The target is nucleoside 2-deoxyribosyltransferase from Desulfovibrio.

Target sequence: MLMFVGSHTRKLYICTSTRNLAAYRQIQEALVLSRFELQDWTRFLPKPGPDFDTRKNEDPHGAAFAYCSRALGSADMVVYIGPSGCDASAELGIAWAAGVPVWGVAGPDQRPGVMIKGCVTRWFPTVEALVDQLTRWRGW

Starting design, an antibody Fv with each chain numbered sequentially from its first residue: VH: EVQLEESGGGLVTPGGSLRLSCAASGYTFKDYSMSWVRQTPEKRLEWVAFIVPFTGQTSYPDTVKGRFTISRDDAKNTLYLQMSSLQSEDTAMYYCTRNYFVSFDYWGRGTTLTVSS VL: QAVVTQESALTTSPGETVTLTCRSSTGAITDKNYANWVQEKPDHLFTGLIGATNDRFAGVPVRFSGSLIGGKAALTITGAQTEDEAIYFCALFYDKLFVFGGGTKLTVL

In silico complex, binder last:
Amino acid sequence: MLMFVGSHTRKLYICTSTRNLAAYRQIQEALVLSRFELQDWTRFLPKPGPDFDTRKNEDPHGAAFAYCSRALGSADMVVYIGPSGCDASAELGIAWAAGVPVWGVAGPDQRPGVMIKGCVTRWFPTVEALVDQLTRWRGW
Amino acid sequence: EVQLEESGGGLVTPGGSLRLSCAASGYTFKDYSMSWVRQTPEKRLEWVAFIVPFTGQTSYPDTVKGRFTISRDDAKNTLYLQMSSLQSEDTAMYYCTRNYFVSFDYWGRGTTLTVSS
Amino acid sequence: QAVVTQESALTTSPGETVTLTCRSSTGAITDKNYANWVQEKPDHLFTGLIGATNDRFAGVPVRFSGSLIGGKAALTITGAQTEDEAIYFCALFYDKLFVFGGGTKLTVL
Repeated sequence: MLMFVGSHTRKLYICTSTRNLAAYRQIQEALVLSRFELQDWTRFLPKPGPDFDTRKNEDPHGAAFAYCSRALGSADMVVYIGPSGCDASAELGIAWAAGVPVWGVAGPDQRPGVMIKGCVTRWFPTVEALVDQLTRWRGW
Repeated sequence: EVQLEESGGGLVTPGGSLRLSCAASGYTFKDYSMSWVRQTPEKRLEWVAFIVPFTGQTSYPDTVKGRFTISRDDAKNTLYLQMSSLQSEDTAMYYCTRNYFVSFDYWGRGTTLTVSS
Repeated sequence: QAVVTQESALTTSPGETVTLTCRSSTGAITDKNYANWVQEKPDHLFTGLIGATNDRFAGVPVRFSGSLIGGKAALTITGAQTEDEAIYFCALFYDKLFVFGGGTKLTVL
């Protein structure tokens, strides 16, 4: 089993499609009081609304890539929620190359291919089960 | 439509105990964090308890820690606040709230707790 | 514990733009404080307006917007209406703890 060695606060990145934002928010909600700090890429998603002095939805698109690639490389854990598209698959490759463990939940009818399966360290049957194990995780 | 309905408020003497209940409907209760927030007679809002979904982890301000316990029954879509060692400064209107992450998006109508001799 | 400070009262007129502010005793408010805004109308009718600094909840009129300005959280009502007369509370998140401001009574004349 791959073990984390590090600080009191653990960095978490959720790798998923924007179609799975409900699951994303569910994980975010459940981990609010945990020792995991979510590196939240959804801050770069477009948001409707009136103009502000600081408008997050007008951040450069290159800024999102720079953020996500750095977050993946520095993460203590990546959570994969399927099904996903090309960008999430590329993100899994970055995490794997950086040696970051990946815990995953497959989509209801998803049959992950060999590349996704190769990047995922441990599969869980539900988001609930994965989150429960994260909050109990003591061996880092 | 999200609905939150508190109950169980009343008059209690100092040192007493009381449990508040909140019946939730109109959404998937088990997936959301929930809070209790009280409004004092001086009209100030004070957060008093927070519980996350799934793991049931909780947090409290120091003013109520050790005296108040938030809990949830996801099968009954019900949030609870068990209060003990009640003091006069606990007199307030108590609101059940749903959290959207760490924001307070839906509120009940409140239930009154009065702590008096 | 952190203290969250708001204007006690503000007066505006229908059609005017008004900005309510929220300040933290611990320093500049950042996006990690997840500033959120709650409206209280008579008879103890509380409604969430905005969370995470600038995320408007479903059903909230677009005239309400949130921002960070000069280290404060701000709620701006662009084109105030008479039904916006209410008390507005901000709340800040501090690593597992929530703190409400004292509330701003907005009068629309």

Every structure and every outcome below was computed, not measured: a structure prediction model modelled each changed sequence with the target, and its confidence in the interface stood in for the effect on binding.

The first design carried the change light-chain F93->D, in CDR-L3. By the model, it was less likely to bind than the starting design, which remained the baseline. In the baseline, light-chain F93 rested its aromatic ring against target V32, a greasy contact. The aspartate instead formed a hydrogen bond with target H61, and the antibody settled in a different pose. A likely reason is that a small, charged side chain could not replace the hydrophobic contact with V32, so the original placement lost part of its support.

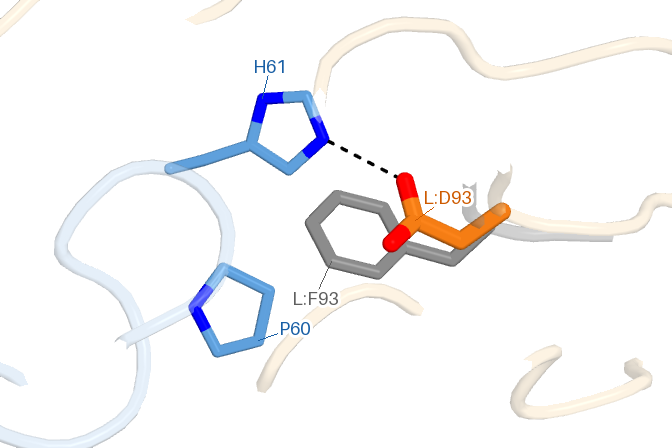
Light-chain F93->D, with the old side chain in gray, the new one in orange and target residues P60 and H61 in blue; the old binder is laid onto the new pose. Only one of the repeated predictions is pictured each time, with dashes for its possible hydrogen bonds; the text counts only contacts that most of the models share.

The next design made the change heavy-chain Y100->E, in CDR-H3. The modelled interaction got far weaker, and the baseline stayed as it was. Heavy-chain Y100 had only grazed target R25 and E29, so few direct contacts were at stake. With glutamate there, the model no longer placed the antibody with any confidence, which leaves no reliable new contacts to read. One plausible inference is charge: glutamate is negative, and so is the nearby target E29.

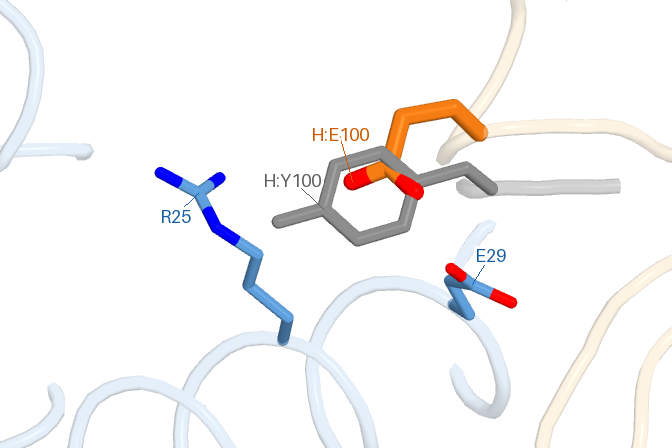
Heavy-chain Y100->E, shown with target residues R25 and E29.

Another design carried heavy-chain S33->R, in CDR-H1. This change was predicted to diminish binding severely, so it was not carried forward. In the baseline, heavy-chain S33 made two hydrogen bonds to target E29, one from its backbone and one from its side chain. With arginine, no trustworthy arrangement emerged. Arginine's positive charge might have seemed a good partner for negative E29, but that did not rescue the prediction. The loss probably reflects the disappearance of serine's compact hydroxyl group.

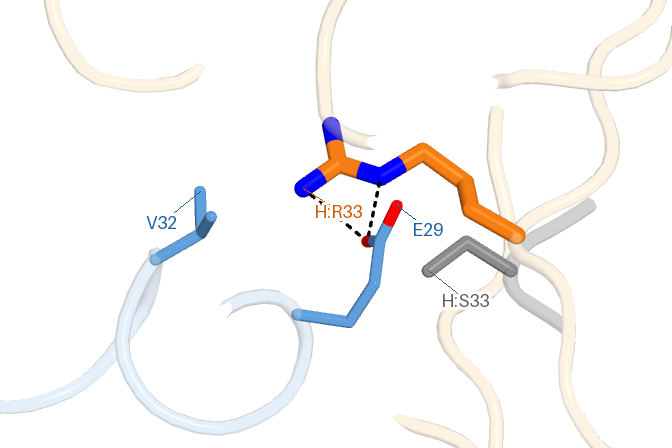
Heavy-chain S33->R, shown with target residues E29 and V32.

Then came heavy-chain F50->R, in CDR-H2. By the model, this design was far less likely to bind, and the baseline was kept. Heavy-chain F50 had pressed its ring against target V32 and L33, two hydrophobic residues. The arginine variant gave no dependable pose, so its contacts cannot be compared one by one. The inference is simple: a charged side chain is a poor substitute for an aromatic one against a greasy patch.

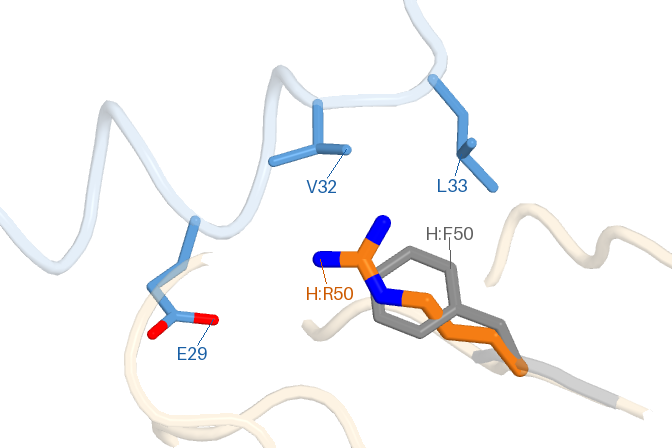
Heavy-chain F50->R, shown with target residues E29, V32 and L33; the variant is laid onto the earlier design's pose.

The following design introduced heavy-chain S59->M, also in CDR-H2. Its modelled interaction was much weaker than the baseline's, and the serine was retained. Heavy-chain S59 had sat snugly against target L33. Methionine is hydrophobic, as L33 is, yet the model lost its confidence in how the two proteins met. The longer side chain may have needed more room than this spot offered.

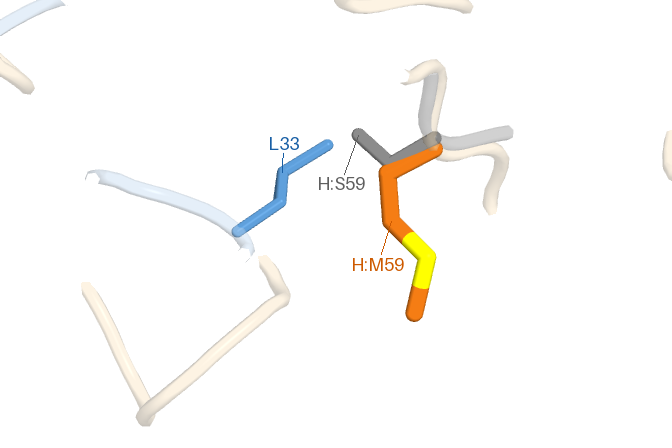
Heavy-chain S59->M, shown with target residue L33.

Heavy-chain S33 in CDR-H1 was changed again, this time as S33->I. Binding was predicted to drop sharply, and the baseline did not move. The residue being replaced still supplied its backbone and side-chain hydrogen bonds to target E29. Isoleucine has no polar group on its side chain, and the model returned no placement it could stand behind. As with arginine, the missing hydroxyl is the likeliest cause.

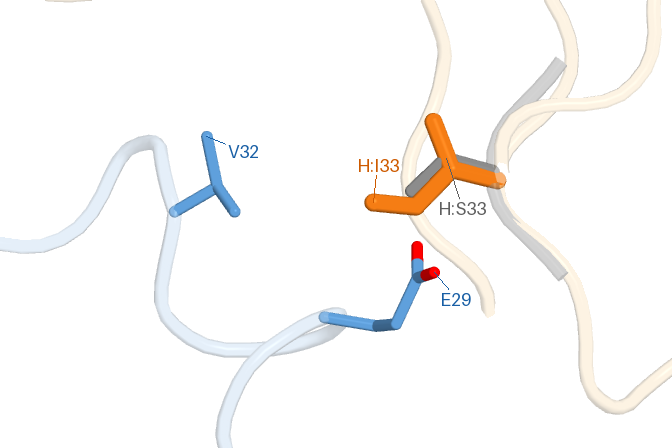
Heavy-chain S33->I, shown with target residues E29 and V32; the variant is laid onto the earlier design's pose.

The next design carried heavy-chain F101->L, in CDR-H3. It was more likely to bind, by the model, and it became the new baseline. Heavy-chain F101 had lain against target Q28 and V32, with its backbone hydrogen-bonded to E29. Leucine kept that backbone bond but leaned on R25 instead. Around it, the backbone of heavy-chain V102 gained a hydrogen bond to E29, and light-chain N54 came to rest on K47, while light-chain K96 lost its hydrogen bond to the backbone of L33. These gains and losses are mixed, and they do not clearly explain the improvement.

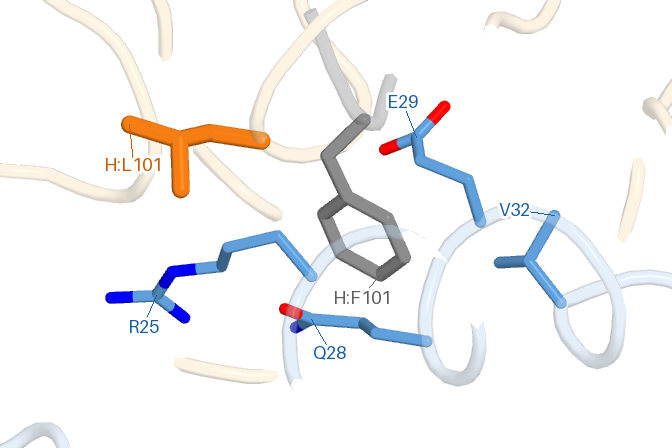
Heavy-chain F101->L, shown with target residues R25, Q28, E29 and V32.

On this new baseline, light-chain F93 in CDR-L3 was changed as F93->W. The model saw essentially no difference, so the phenylalanine stayed. Light-chain F93 had touched target V32; tryptophan kept that contact and added L33. Elsewhere, heavy-chain P53 let go of E29 and light-chain N54 let go of K47. A larger aromatic ring evidently still suited this hydrophobic spot, and the contacts lost at a distance may have offset what it added.

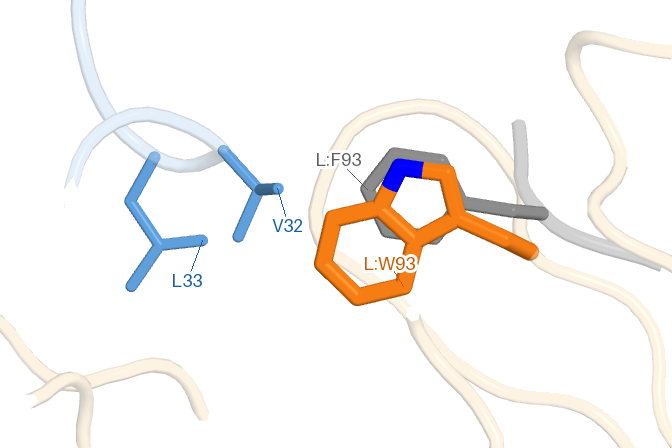
Light-chain F93->W, shown with target residues V32 and L33.

Heavy-chain S33 in CDR-H1 was then changed as S33->A. The prediction was for far weaker binding, and the baseline was left intact. At this stage, the serine's side chain was hydrogen-bonded to target E29. Alanine is about as small as serine but has no hydroxyl, and again no credible pose resulted. This comparison is instructive: arginine and isoleucine were both bulkier than serine, but alanine was not, so size alone cannot account for all three losses. What they shared was the missing hydroxyl.

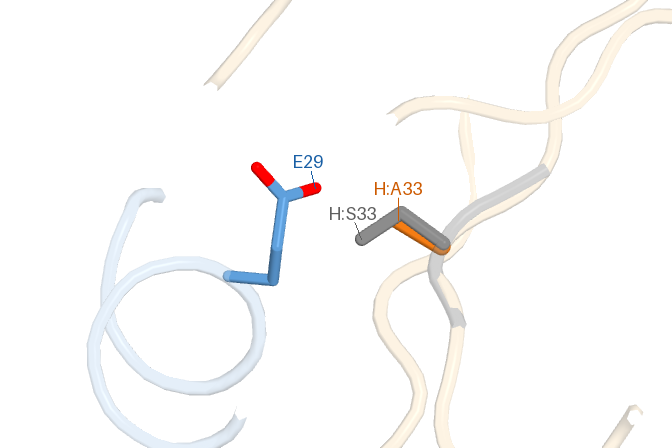
Heavy-chain S33->A, shown with target residue E29; the variant is laid onto the earlier design's pose.

The next design had heavy-chain F54->V, in CDR-H2. The modelled interaction was practically unchanged, and the baseline was retained. Heavy-chain F54 had nestled among target Q26, A30, E128 and V131, and valine touched the same four residues. Some neighboring contacts vanished: heavy-chain D31 lost its hydrogen bond and its packing with Q26, and heavy-chain Y100 moved off R25. The shared hydrophobic character of the two side chains probably explains why so little changed overall.

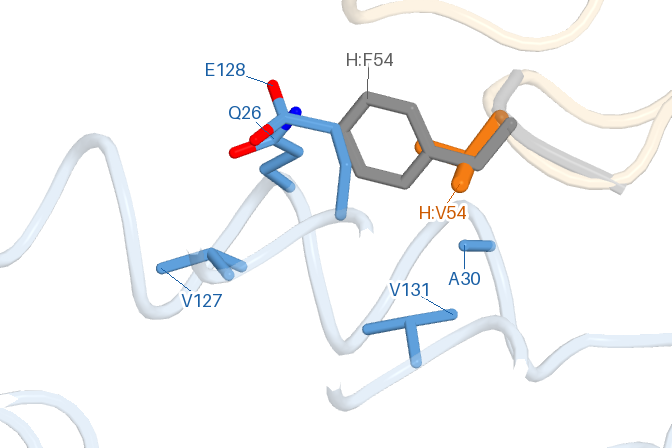
Heavy-chain F54->V, shown with target residues Q26, A30, V127, E128 and V131.

The same position was then given leucine, as heavy-chain F54->L. Binding was predicted to be about as strong as before, and the baseline again stood. Leucine, too, met Q26, A30, E128 and V131 on the target. Heavy-chain T55 shifted from T135 to V131, heavy-chain L101 lost its contact with R25, and the backbone of heavy-chain V102 lost its hydrogen bond to E29. With valine and leucine both matching phenylalanine, this spot seemed to accept hydrophobic side chains of several shapes.

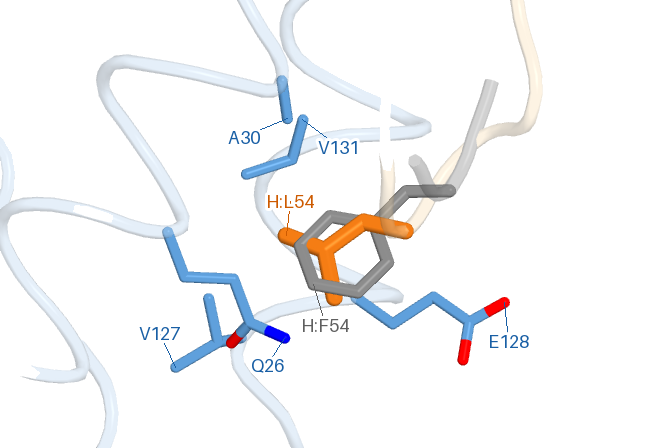
Heavy-chain F54->L, shown with target residues Q26, A30, V127, E128 and V131.

Heavy-chain S59 in CDR-H2 was changed once more, as S59->G. This design was far less likely to bind, by the model, and serine was kept. Heavy-chain S59 had packed against target L33; glycine, which has no side chain beyond a hydrogen, scarcely reached it. Taken with the methionine result, this suggests that the position needs some side chain, but only a small one.

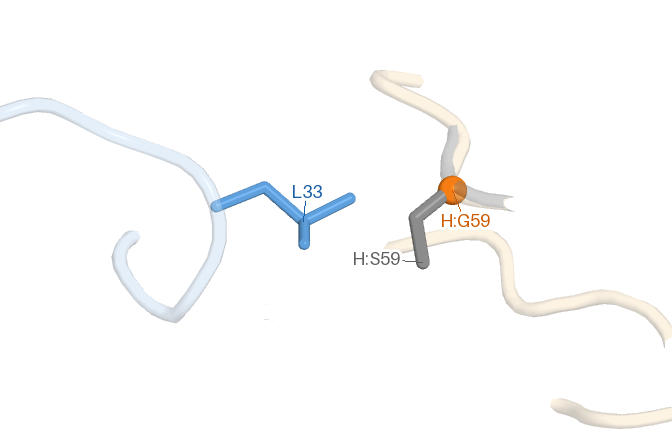
Heavy-chain S59->G, shown with target residue L33.

Heavy-chain Y100->E, in CDR-H3, was tested again, now on the baseline carrying L101. The change was predicted to weaken binding greatly, as it had on the starting design, and it was not adopted. Here heavy-chain Y100 had packed on target R25, while the glutamate sat near E29, a residue of the same charge. Light-chain K96 gained a hydrogen bond to the backbone of L33, but heavy-chain F54 lost V131, L101 lost R25, and the backbone of V102 lost its bond to E29. Repulsion between the two negative charges is the likely reason.

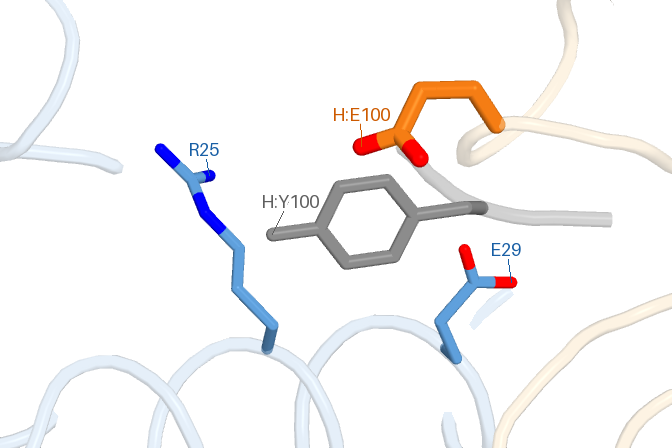
Heavy-chain Y100->E on the baseline carrying L101, shown with target residues R25 and E29.

Another design carried heavy-chain P53->L, in CDR-H2. The modelled interaction got stronger, and this design became the baseline. Heavy-chain P53 had rested on target E29 and A30; leucine held both and also reached Q26. Heavy-chain T55 gained V131 and V102 gained packing on E29, whereas D31 lost its hydrogen bond and packing with Q26, and V52 lost A30. Leucine's longer hydrophobic side chain may have helped by covering more of the target surface.

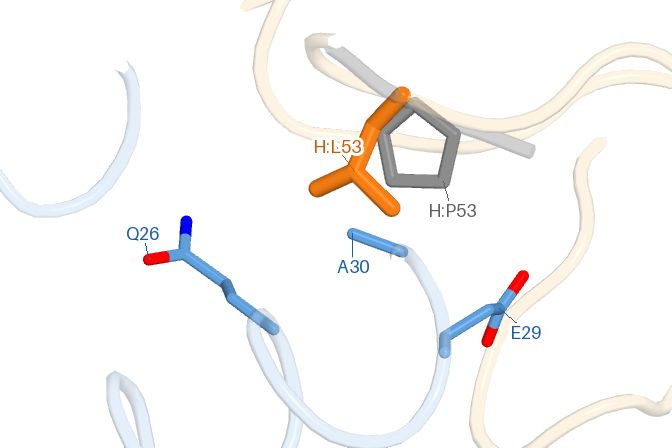
Heavy-chain P53->L, shown with target residues Q26, E29 and A30.

The best design overall was therefore the starting antibody with heavy-chain P53->L/F101->L, and the model ranked it far more likely to bind than the start.

Final design: VH: EVQLEESGGGLVTPGGSLRLSCAASGYTFKDYSMSWVRQTPEKRLEWVAFIVLFTGQTSYPDTVKGRFTISRDDAKNTLYLQMSSLQSEDTAMYYCTRNYLVSFDYWGRGTTLTVSS VL: QAVVTQESALTTSPGETVTLTCRSSTGAITDKNYANWVQEKPDHLFTGLIGATNDRFAGVPVRFSGSLIGGKAALTITGAQTEDEAIYFCALFYDKLFVFGGGTKLTVL

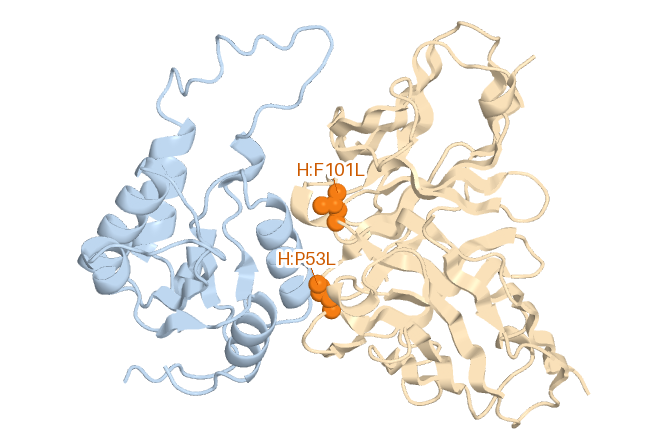
The whole final complex, with the target in pale blue, the binder in pale orange and the side chains that differ from the start as orange spheres.

For this target, the predictions favored a binder that met the hydrophobic pair V32 and L33 with matching side chains and respected the negative charge of E29. Heavy-chain position 33 favored serine, whose hydroxyl could bond to E29; arginine, isoleucine and alanine all failed there in the model. Heavy-chain position 50 favored an aromatic residue against V32 and L33 over a positive charge, though only arginine was tried. Heavy-chain position 59 favored a small side chain against L33, neither as long as methionine nor as bare as glycine.

Light-chain position 93 favored an aromatic residue near V32: phenylalanine and tryptophan were equivalent, and aspartate was worse. Heavy-chain position 54 was tolerant, provided the side chain stayed hydrophobic. Leucine was favored at heavy-chain positions 53 and 101, although the contacts account for the first more readily than the second. The clearest thing to avoid was a negative charge at heavy-chain position 100, close to E29, which was strongly disfavored on both baselines where it was tried.